# Designing a minibinder for a SWIM zinc finger protein

The target is a SWIM zinc finger family protein from a Chloroflexota bacterium, or possibly one domain of it. Its site is mostly helical, with nonpolar side chains among charged ones, many of them arginines.

Target sequence: MASKDNRNPVAREVKAITLANTGAVEIKAGFALVASGTKNGVTYRVTRDRCTCPDATYRGGRCCHQIAAAIVCARIRRQRCEQHVSGVA

The starting binder, 89 residues long: SARALLRETRRIKRFVEFLQSLDLSKKNRRMANNIHAHLNSIETILDRVYPMMSKGQQRQTVLDIAGWIMDVEDMIMELIASIKAEAAS

Predicted structure:
Amino acid sequence: MASKDNRNPVAREVKAITLANTGAVEIKAGFALVASGTKNGVTYRVTRDRCTCPDATYRGGRCCHQIAAAIVCARIRRQRCEQHVSGVA
Amino acid sequence: SARALLRETRRIKRFVEFLQSLDLSKKNRRMANNIHAHLNSIETILDRVYPMMSKGQQRQTVLDIAGWIMDVEDMIMELIASIKAEAAS
Repeated sequence: MASKDNRNPVAREVKAITLANTGAVEIKAGFALVASGTKNGVTYRVTRDRCTCPDATYRGGRCCHQIAAAIVCARIRRQRCEQHVSGVA
Repeated sequence: SARALLRETRRIKRFVEFLQSLDLSKKNRRMANNIHAHLNSIETILDRVYPMMSKGQQRQTVLDIAGWIMDVEDMIMELIASIKAEAAS
């Protein structure tokens, strides 16, 4: 695990921002689907604290897909709040 | 602002580190560690990635992070409630 710290300390965060900004995250009821940044046609299932990708499976914890999902989830919640405040009934 | 969000993130992170120092159940320790991981990601983005973004990306990131911090605060409230419930039983 030391190699992760030595190579690119922000790679996971940069990948997550890219995924969040390129439409790779689809929010569902109770989970998110996040496209693999490296494998065409592959999607991973993400909840608030789990991801089905190999990285999360081995480490148990934060991966770029979970970070991306957190970003998009927060973005959508803000957008929903703005719609309610506008008073469109 | 990004600077204000970074200060807030670091303050919240210190509080979570205090919670991590308590004699937590396995469940509550997992919750605290997950929350801490979210805060580490937010801090890394604000401190190391945000300064390299375009102005448009910076604006989007501030909004996303503000919402993400609110989600983390909800997670912290859940953890505190869980700790209190276990202490009462």

The binder meets the site with its second and third helices. All structures and changes in binding here are computed, not measured. Each variant is made from the parent, the best design so far, and edited positions always belong to the binder.

## 1. N34D and A37S

In helix 2, N34 rests against target D49, while A37 touches target R62 and hydrogen-bonds to it through the backbone. Is this variant a predicted improvement?

Result: No, it is on par, and the parent stays. D34 only grazes target R48 and D49, and S37 touches R62 without the hydrogen bond. A new salt bridge from binder R30 to target D49 may compensate.

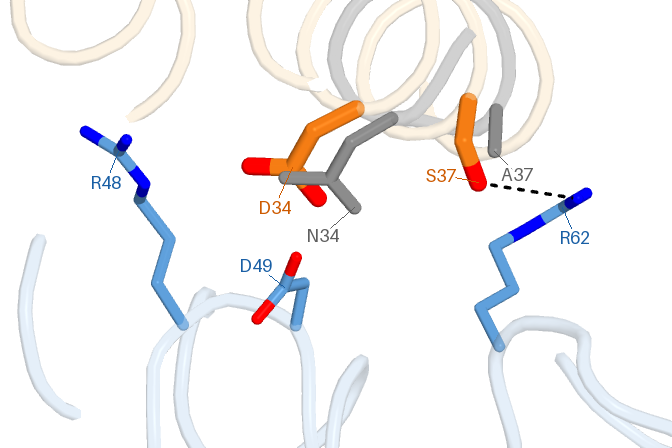
N34D and A37S beside target R48, D49 and R62, with old side chains gray, new ones orange and target residues blue. Only one of the repeated predictions is pictured each time, with dashes for its possible hydrogen bonds; the text counts only contacts that most of the models share.

## 2. W68I and E78L

In helix 3, W68 covers target I67, A70 and I71, and E78 forms a salt bridge with target R48. Will these edits strengthen predicted binding?

Result: No, it is far weaker. The variant has no reliable placement, so its contacts are unknown. Losing a broad ring over nonpolar residues is a plausible cause, though the lost charge could contribute.

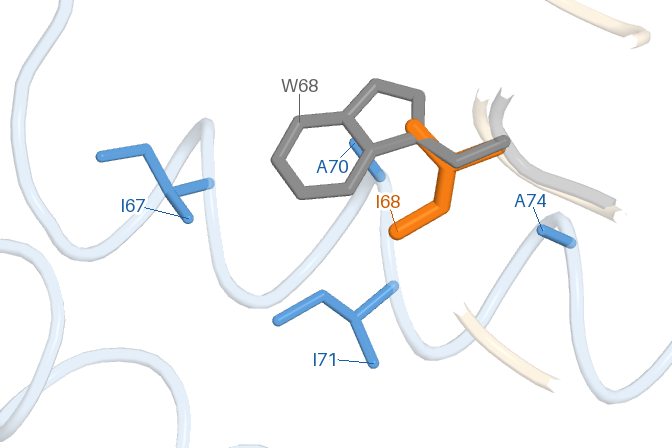
W68I laid onto the parent's pose, with target I67, A70, I71 and A74.

## 3. V49Q, D64G and E78F

V49 touches target V10 and V14, D64 touches target I71 and pairs with R75, and E78 pairs with target R48. Could these edits boost predicted affinity?

Result: No, it likely falls sharply. No dependable bound arrangement emerges. Lost salt bridges, a polar group on a nonpolar patch and a helix-loosening glycine are all possible causes.

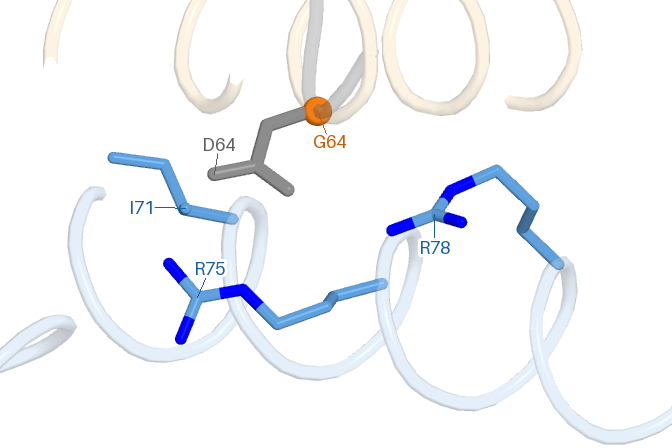
D64G laid onto the parent's pose, with target I71, R75 and R78.

## 4. S41T and D71E

S41 hydrogen-bonds to target R62 and touches I67, while D71 pairs with target R77. True or false: these edits change predicted binding very little.

Result: True, so neither is kept. T41 holds target I67 but loses the hydrogen bond, and E71 keeps the salt bridge while reaching target A74. Both edits conserve side-chain chemistry, and the small gains and losses seem to cancel.

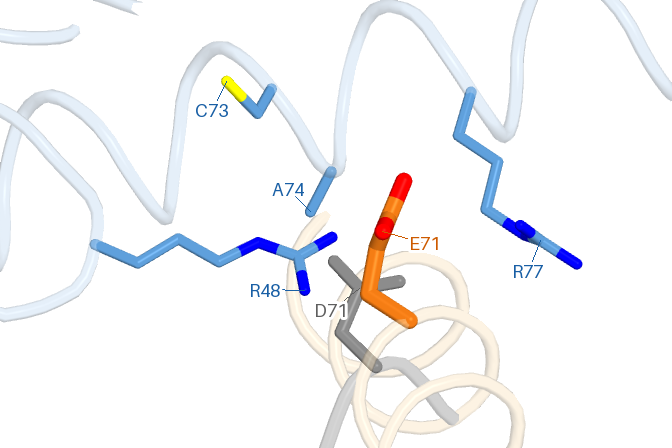
D71E with target R48, C73, A74 and R77.

## 5. W68Y and D71N

W68 lies across target I67, A70 and I71, and D71 bridges to target R77. Would this variant be expected to bind better or worse?

Result: Neither; about the same. Y68 still covers target A70 and I71, and N71 hydrogen-bonds to target R77. A smaller aromatic ring and a neutral hydrogen bond apparently suffice.

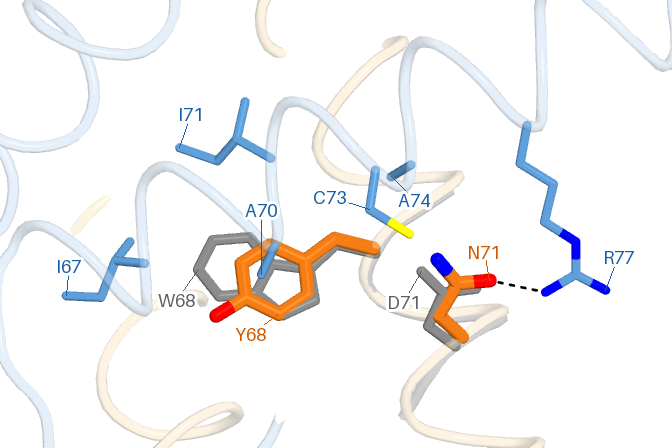
W68Y and D71N with target I67, A70, I71, C73, A74 and R77.

## 6. A37K, S41A and D64N

A37 and S41 both hydrogen-bond to target R62, and D64 pairs with target R75. Does this variant improve on the parent's modelled binding?

Result: No, it is a large step backward, with no trustworthy pose. The edits add positive charge near target R62, remove a hydroxyl and neutralize the partner of target R75, any of which might hurt.

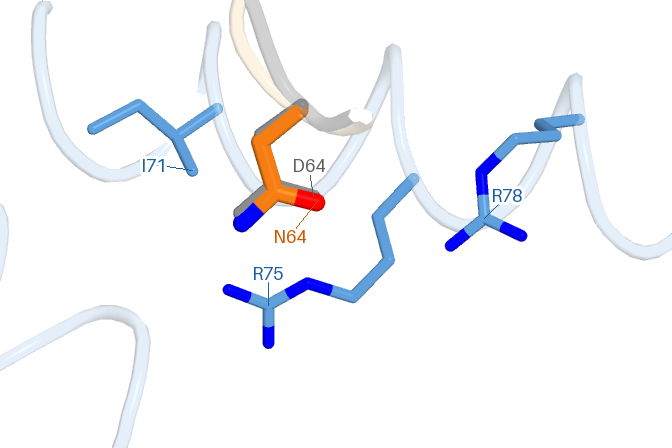
D64N laid onto the parent's pose, with target I71, R75 and R78.

## 7. R48T and G67A

The binder's own R48 leans on target V10, and G67 scarcely reaches target A74. Is the edited binder predicted to engage more strongly?

Result: No, about as strongly, and the parent stands. T48 keeps target V10, A67 meets target A74 and R78, and binder R30 pairs with target D49. One added methyl group may bury too little surface to matter.

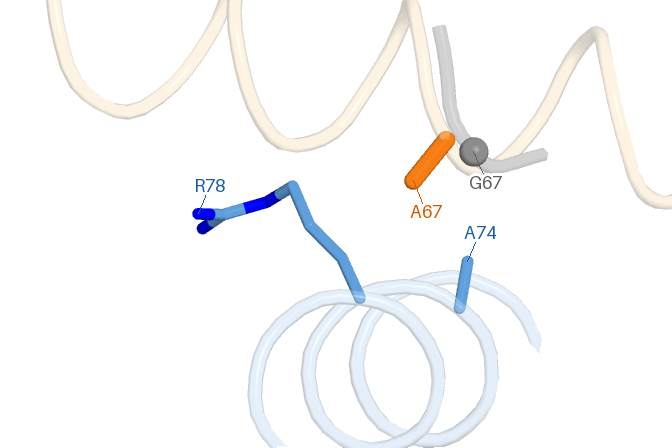
G67A with target A74 and R78.

## 8. N40L, D64K and D71E

N40 brushes target R62, while D64 and D71 pair with target R75 and R77. Could these edits raise computed affinity?

Result: No, it likely drops steeply, and the pose is uncertain. Since D71E is tolerated in variant 4, suspicion falls on placing lysine beside the positive target R75, although N40L is not excluded.

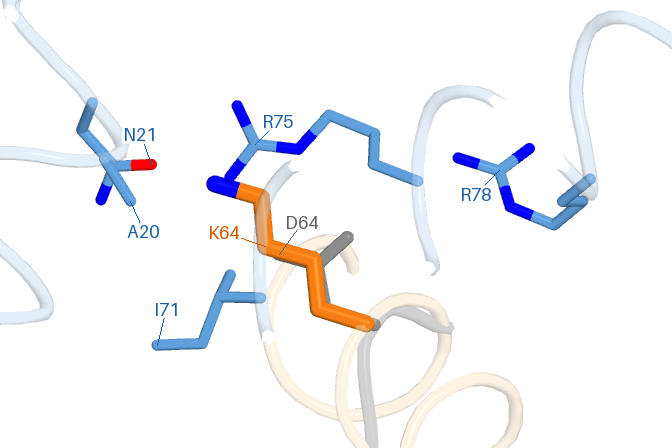
D64K laid onto the parent's pose, with target A20, N21, I71, R75 and R78.

## 9. S41H, Q60Y and D64Y

S41 hydrogen-bonds to target R62, Q60 skims target R75 and R78, and D64 pairs with R75. True or false: predicted binding hardly changes.

Result: False; it deteriorates. H41 hydrogen-bonds to target E13 and Y60 to target R75, while Y64 lies against target I71 and R75. These contacts may not repay the lost salt bridge and the packing lost elsewhere, including binder W68 on target I67.

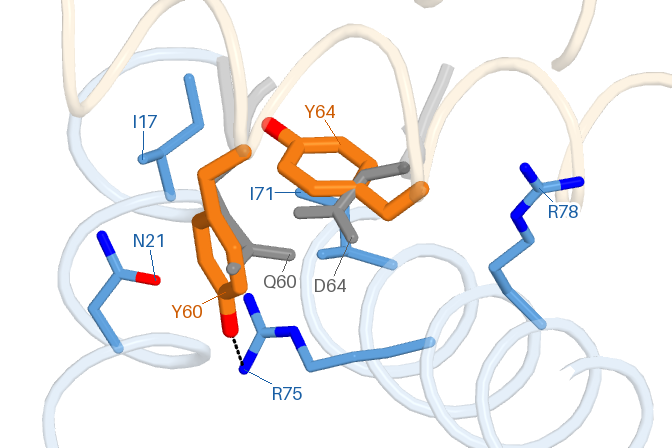
D64Y and Q60Y with target I17, N21, I71, R75 and R78.

## 10. I45V and V49T

In helix 2, I45 touches target E13 and I17, and V49 touches target V10 and V14. Would predicted binding be better or worse?

Result: Far worse than the parent's. V45 retains only target E13, and T49 leaves the target's valines for I17. This largely nonpolar patch seems to suit neither lost bulk nor added polarity, but the two effects cannot be separated.

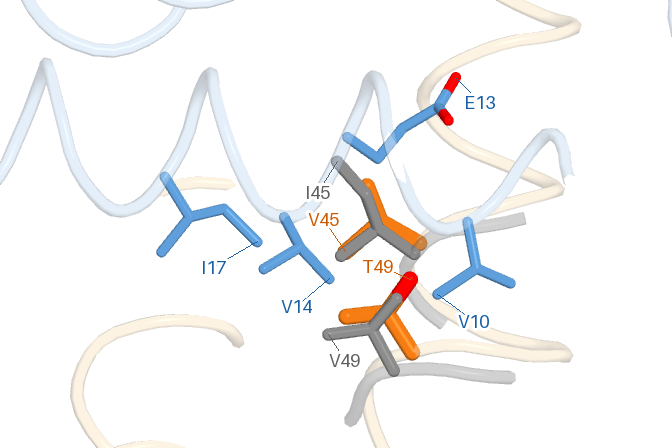
V49T and I45V with target V10, E13, V14 and I17.

## 11. A37G, H38N and G67F

A37 sits against target R62, H38 lightly touches target R48 and A70, and G67 grazes target A74. Is this variant a predicted improvement?

Result: Yes, and it becomes the parent with all three edits. F67 spreads over target A74, R77, R78 and C81, while G37 and N38 make only glancing contact. Binder R30 gains a salt bridge to target D49 and binder M70 meets target R77, though some packing elsewhere is lost. The ring is the likeliest contributor, since arginines offer long, flat surfaces to pack against, but it is not tested alone.

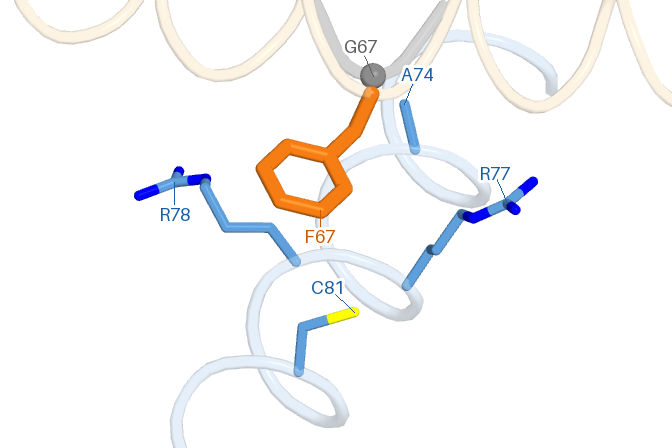
G67F with target A74, R77, R78 and C81.

## 12. D71N and E78A

D71 and E78 form salt bridges with target R77 and R48, respectively. Will neutralizing both strengthen modelled binding?

Result: No, it stays about level, and the parent is unchanged. N71 hydrogen-bonds to target R77, A78 makes no lasting contact, and binder M75 leaves target R48. Neither salt bridge appears essential, which points toward W68I as the trouble in variant 2.

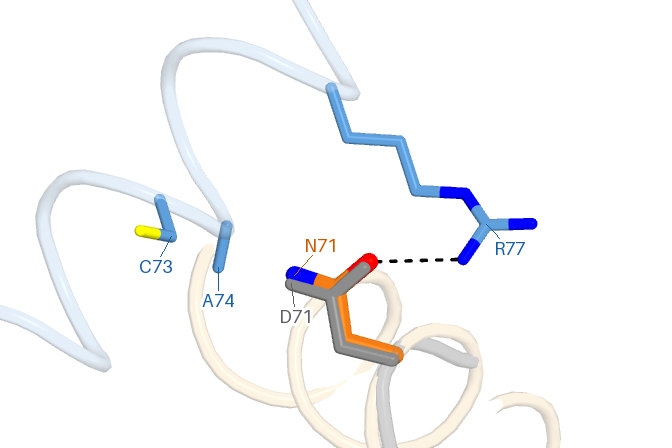
D71N with target C73, A74 and R77.

## 13. S41T and V49L

In this parent, S41 touches target I67, and V49 touches target V10 and V14. Could these edits boost predicted affinity?

Result: Yes, they likely do, and both carry forward. T41 keeps target I67, and L49 spans target V10, E13 and V14, although binder T44 and I45 lose some packing. Because S41T brings no evident gain in variant 4, leucine's longer nonpolar reach is the more probable explanation.

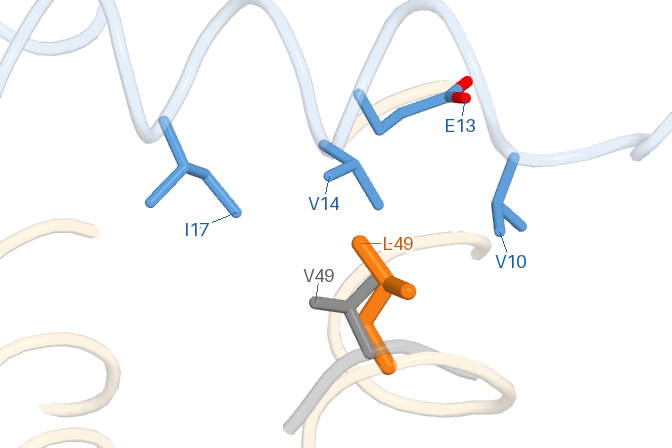
V49L with target V10, E13, V14 and I17.

## 14. F67D, W68I and E78S

F67 covers target A74, R77, R78 and C81, W68 covers target A70 and I71, and E78 pairs with target R48. True or false: these edits make little difference to predicted binding.

Result: False; it deteriorates greatly, and the binder cannot be placed with confidence. Removing both neighboring rings probably strips away the central packing.

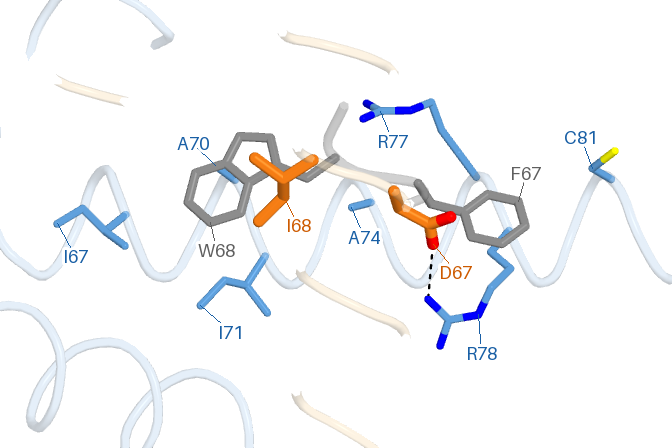
F67D and W68I with target I67, A70, I71, A74, R77, R78 and C81.

## 15. R30W, L63V and D74E

R30 pairs with target D49 but lies near the like-charged target R50. L63 touches target R78, and D74 pairs with target R77. Would this variant be expected to bind better or worse?

Result: Worse than the parent. W30 touches target D49 without a salt bridge, while V63 and E74 keep their partners. The lost charge pair may be responsible, though the other edits could share the cost.

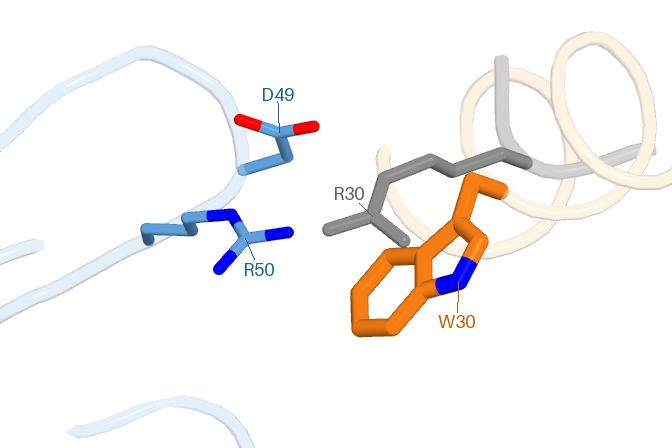
R30W with target D49 and R50.

## 16. D71N and M75L

D71 pairs with target R77, and M75 only just reaches target R48. Does this variant improve computed binding?

Result: No, it is on par and is not kept. N71 again hydrogen-bonds to target R77, and L75 settles against target R48. Binder N38 and M70 also gain hydrogen bonds, so the contacts alone do not explain the level outcome.

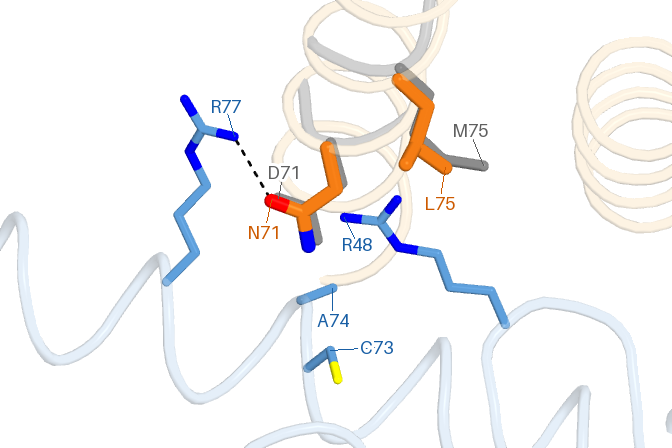
D71N and M75L with target R48, C73, A74 and R77.

## 17. N34D and F67L

N34 touches target D49 and hydrogen-bonds to R62, while F67 spans target A74, R77, R78 and C81. Is the edited binder predicted to engage more strongly?

Result: No, less strongly. D34 loses the hydrogen bond, and L67 reaches only target A74 and R78. N34D is tolerated in variant 1, though in a different parent, so leucine's smaller footprint is the likelier cause.

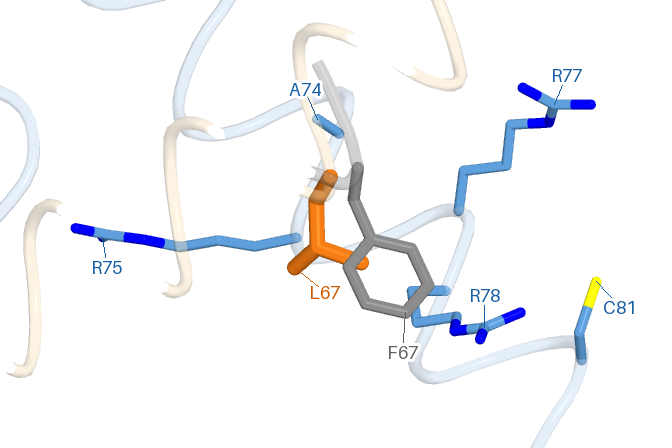
F67L with target A74, R75, R77, R78 and C81.

## 18. N38D and F67D

N38 brushes target R62 and A70, and F67 rests on target A74, R77, R78 and C81. Could these acids raise predicted affinity?

Result: No, they likely reduce it greatly. D38 and D67 form salt bridges with target R62 and R78, but D67 misses target R77 and C81, and binder N34 loses its hydrogen bond to R62. Charge pairing apparently cannot replace the ring's broad packing.

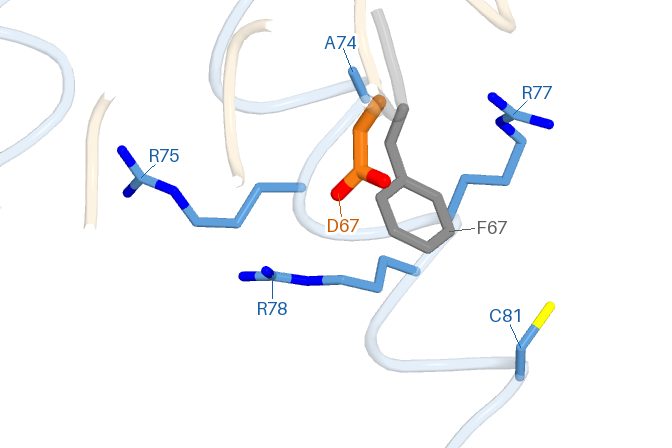
F67D with target A74, R75, R77, R78 and C81.

## What this target wants from a binder

The best design is variant 13, which carries A37G, H38N, S41T, V49L and G67F. Its predicted binding is far better than the starting design's, and its interface is modelled with confidence.

Final sequence: SARALLRETRRIKRFVEFLQSLDLSKKNRRMANNIHGNLNTIETILDRLYPMMSKGQQRQTVLDIAFWIMDVEDMIMELIASIKAEAAS

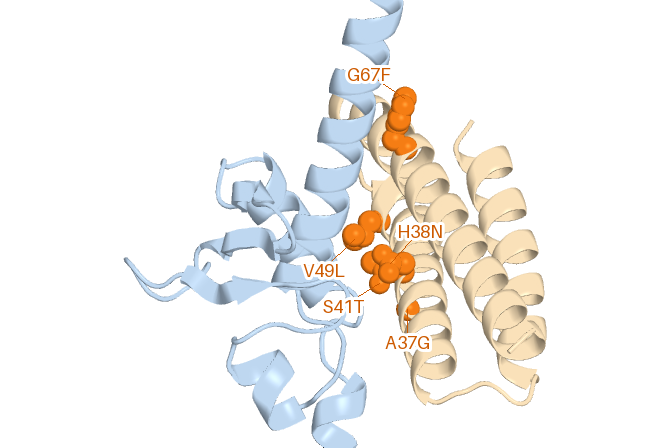
The final complex, with the target pale blue, the binder pale orange and side chains that differ from the start as orange spheres.

Because the edits come in groups, each position's role is an inference. On binder helix 3, the predictions favor neighboring aromatics: phenylalanine at 67 against target A74, R77, R78 and C81, and tryptophan or tyrosine at 68 over target A70 and I71. On helix 2, they favor nonpolar bulk, with L49 over target V10 and V14 and I45 retained beside it.

They also favor keeping binder D64 opposite target R75, since every variant that replaces it fares worse, and more tentatively binder R30 opposite target D49. Other binder positions are more forgiving: 71 accepts aspartate, glutamate or asparagine, and 78 tolerates alanine.

The predictions disfavor polar residues at binder position 49, loss of the acid at 64, and trading the rings at 67 or 68 for aliphatic side chains. They also argue against an acid at 67, even with the target's arginines close by.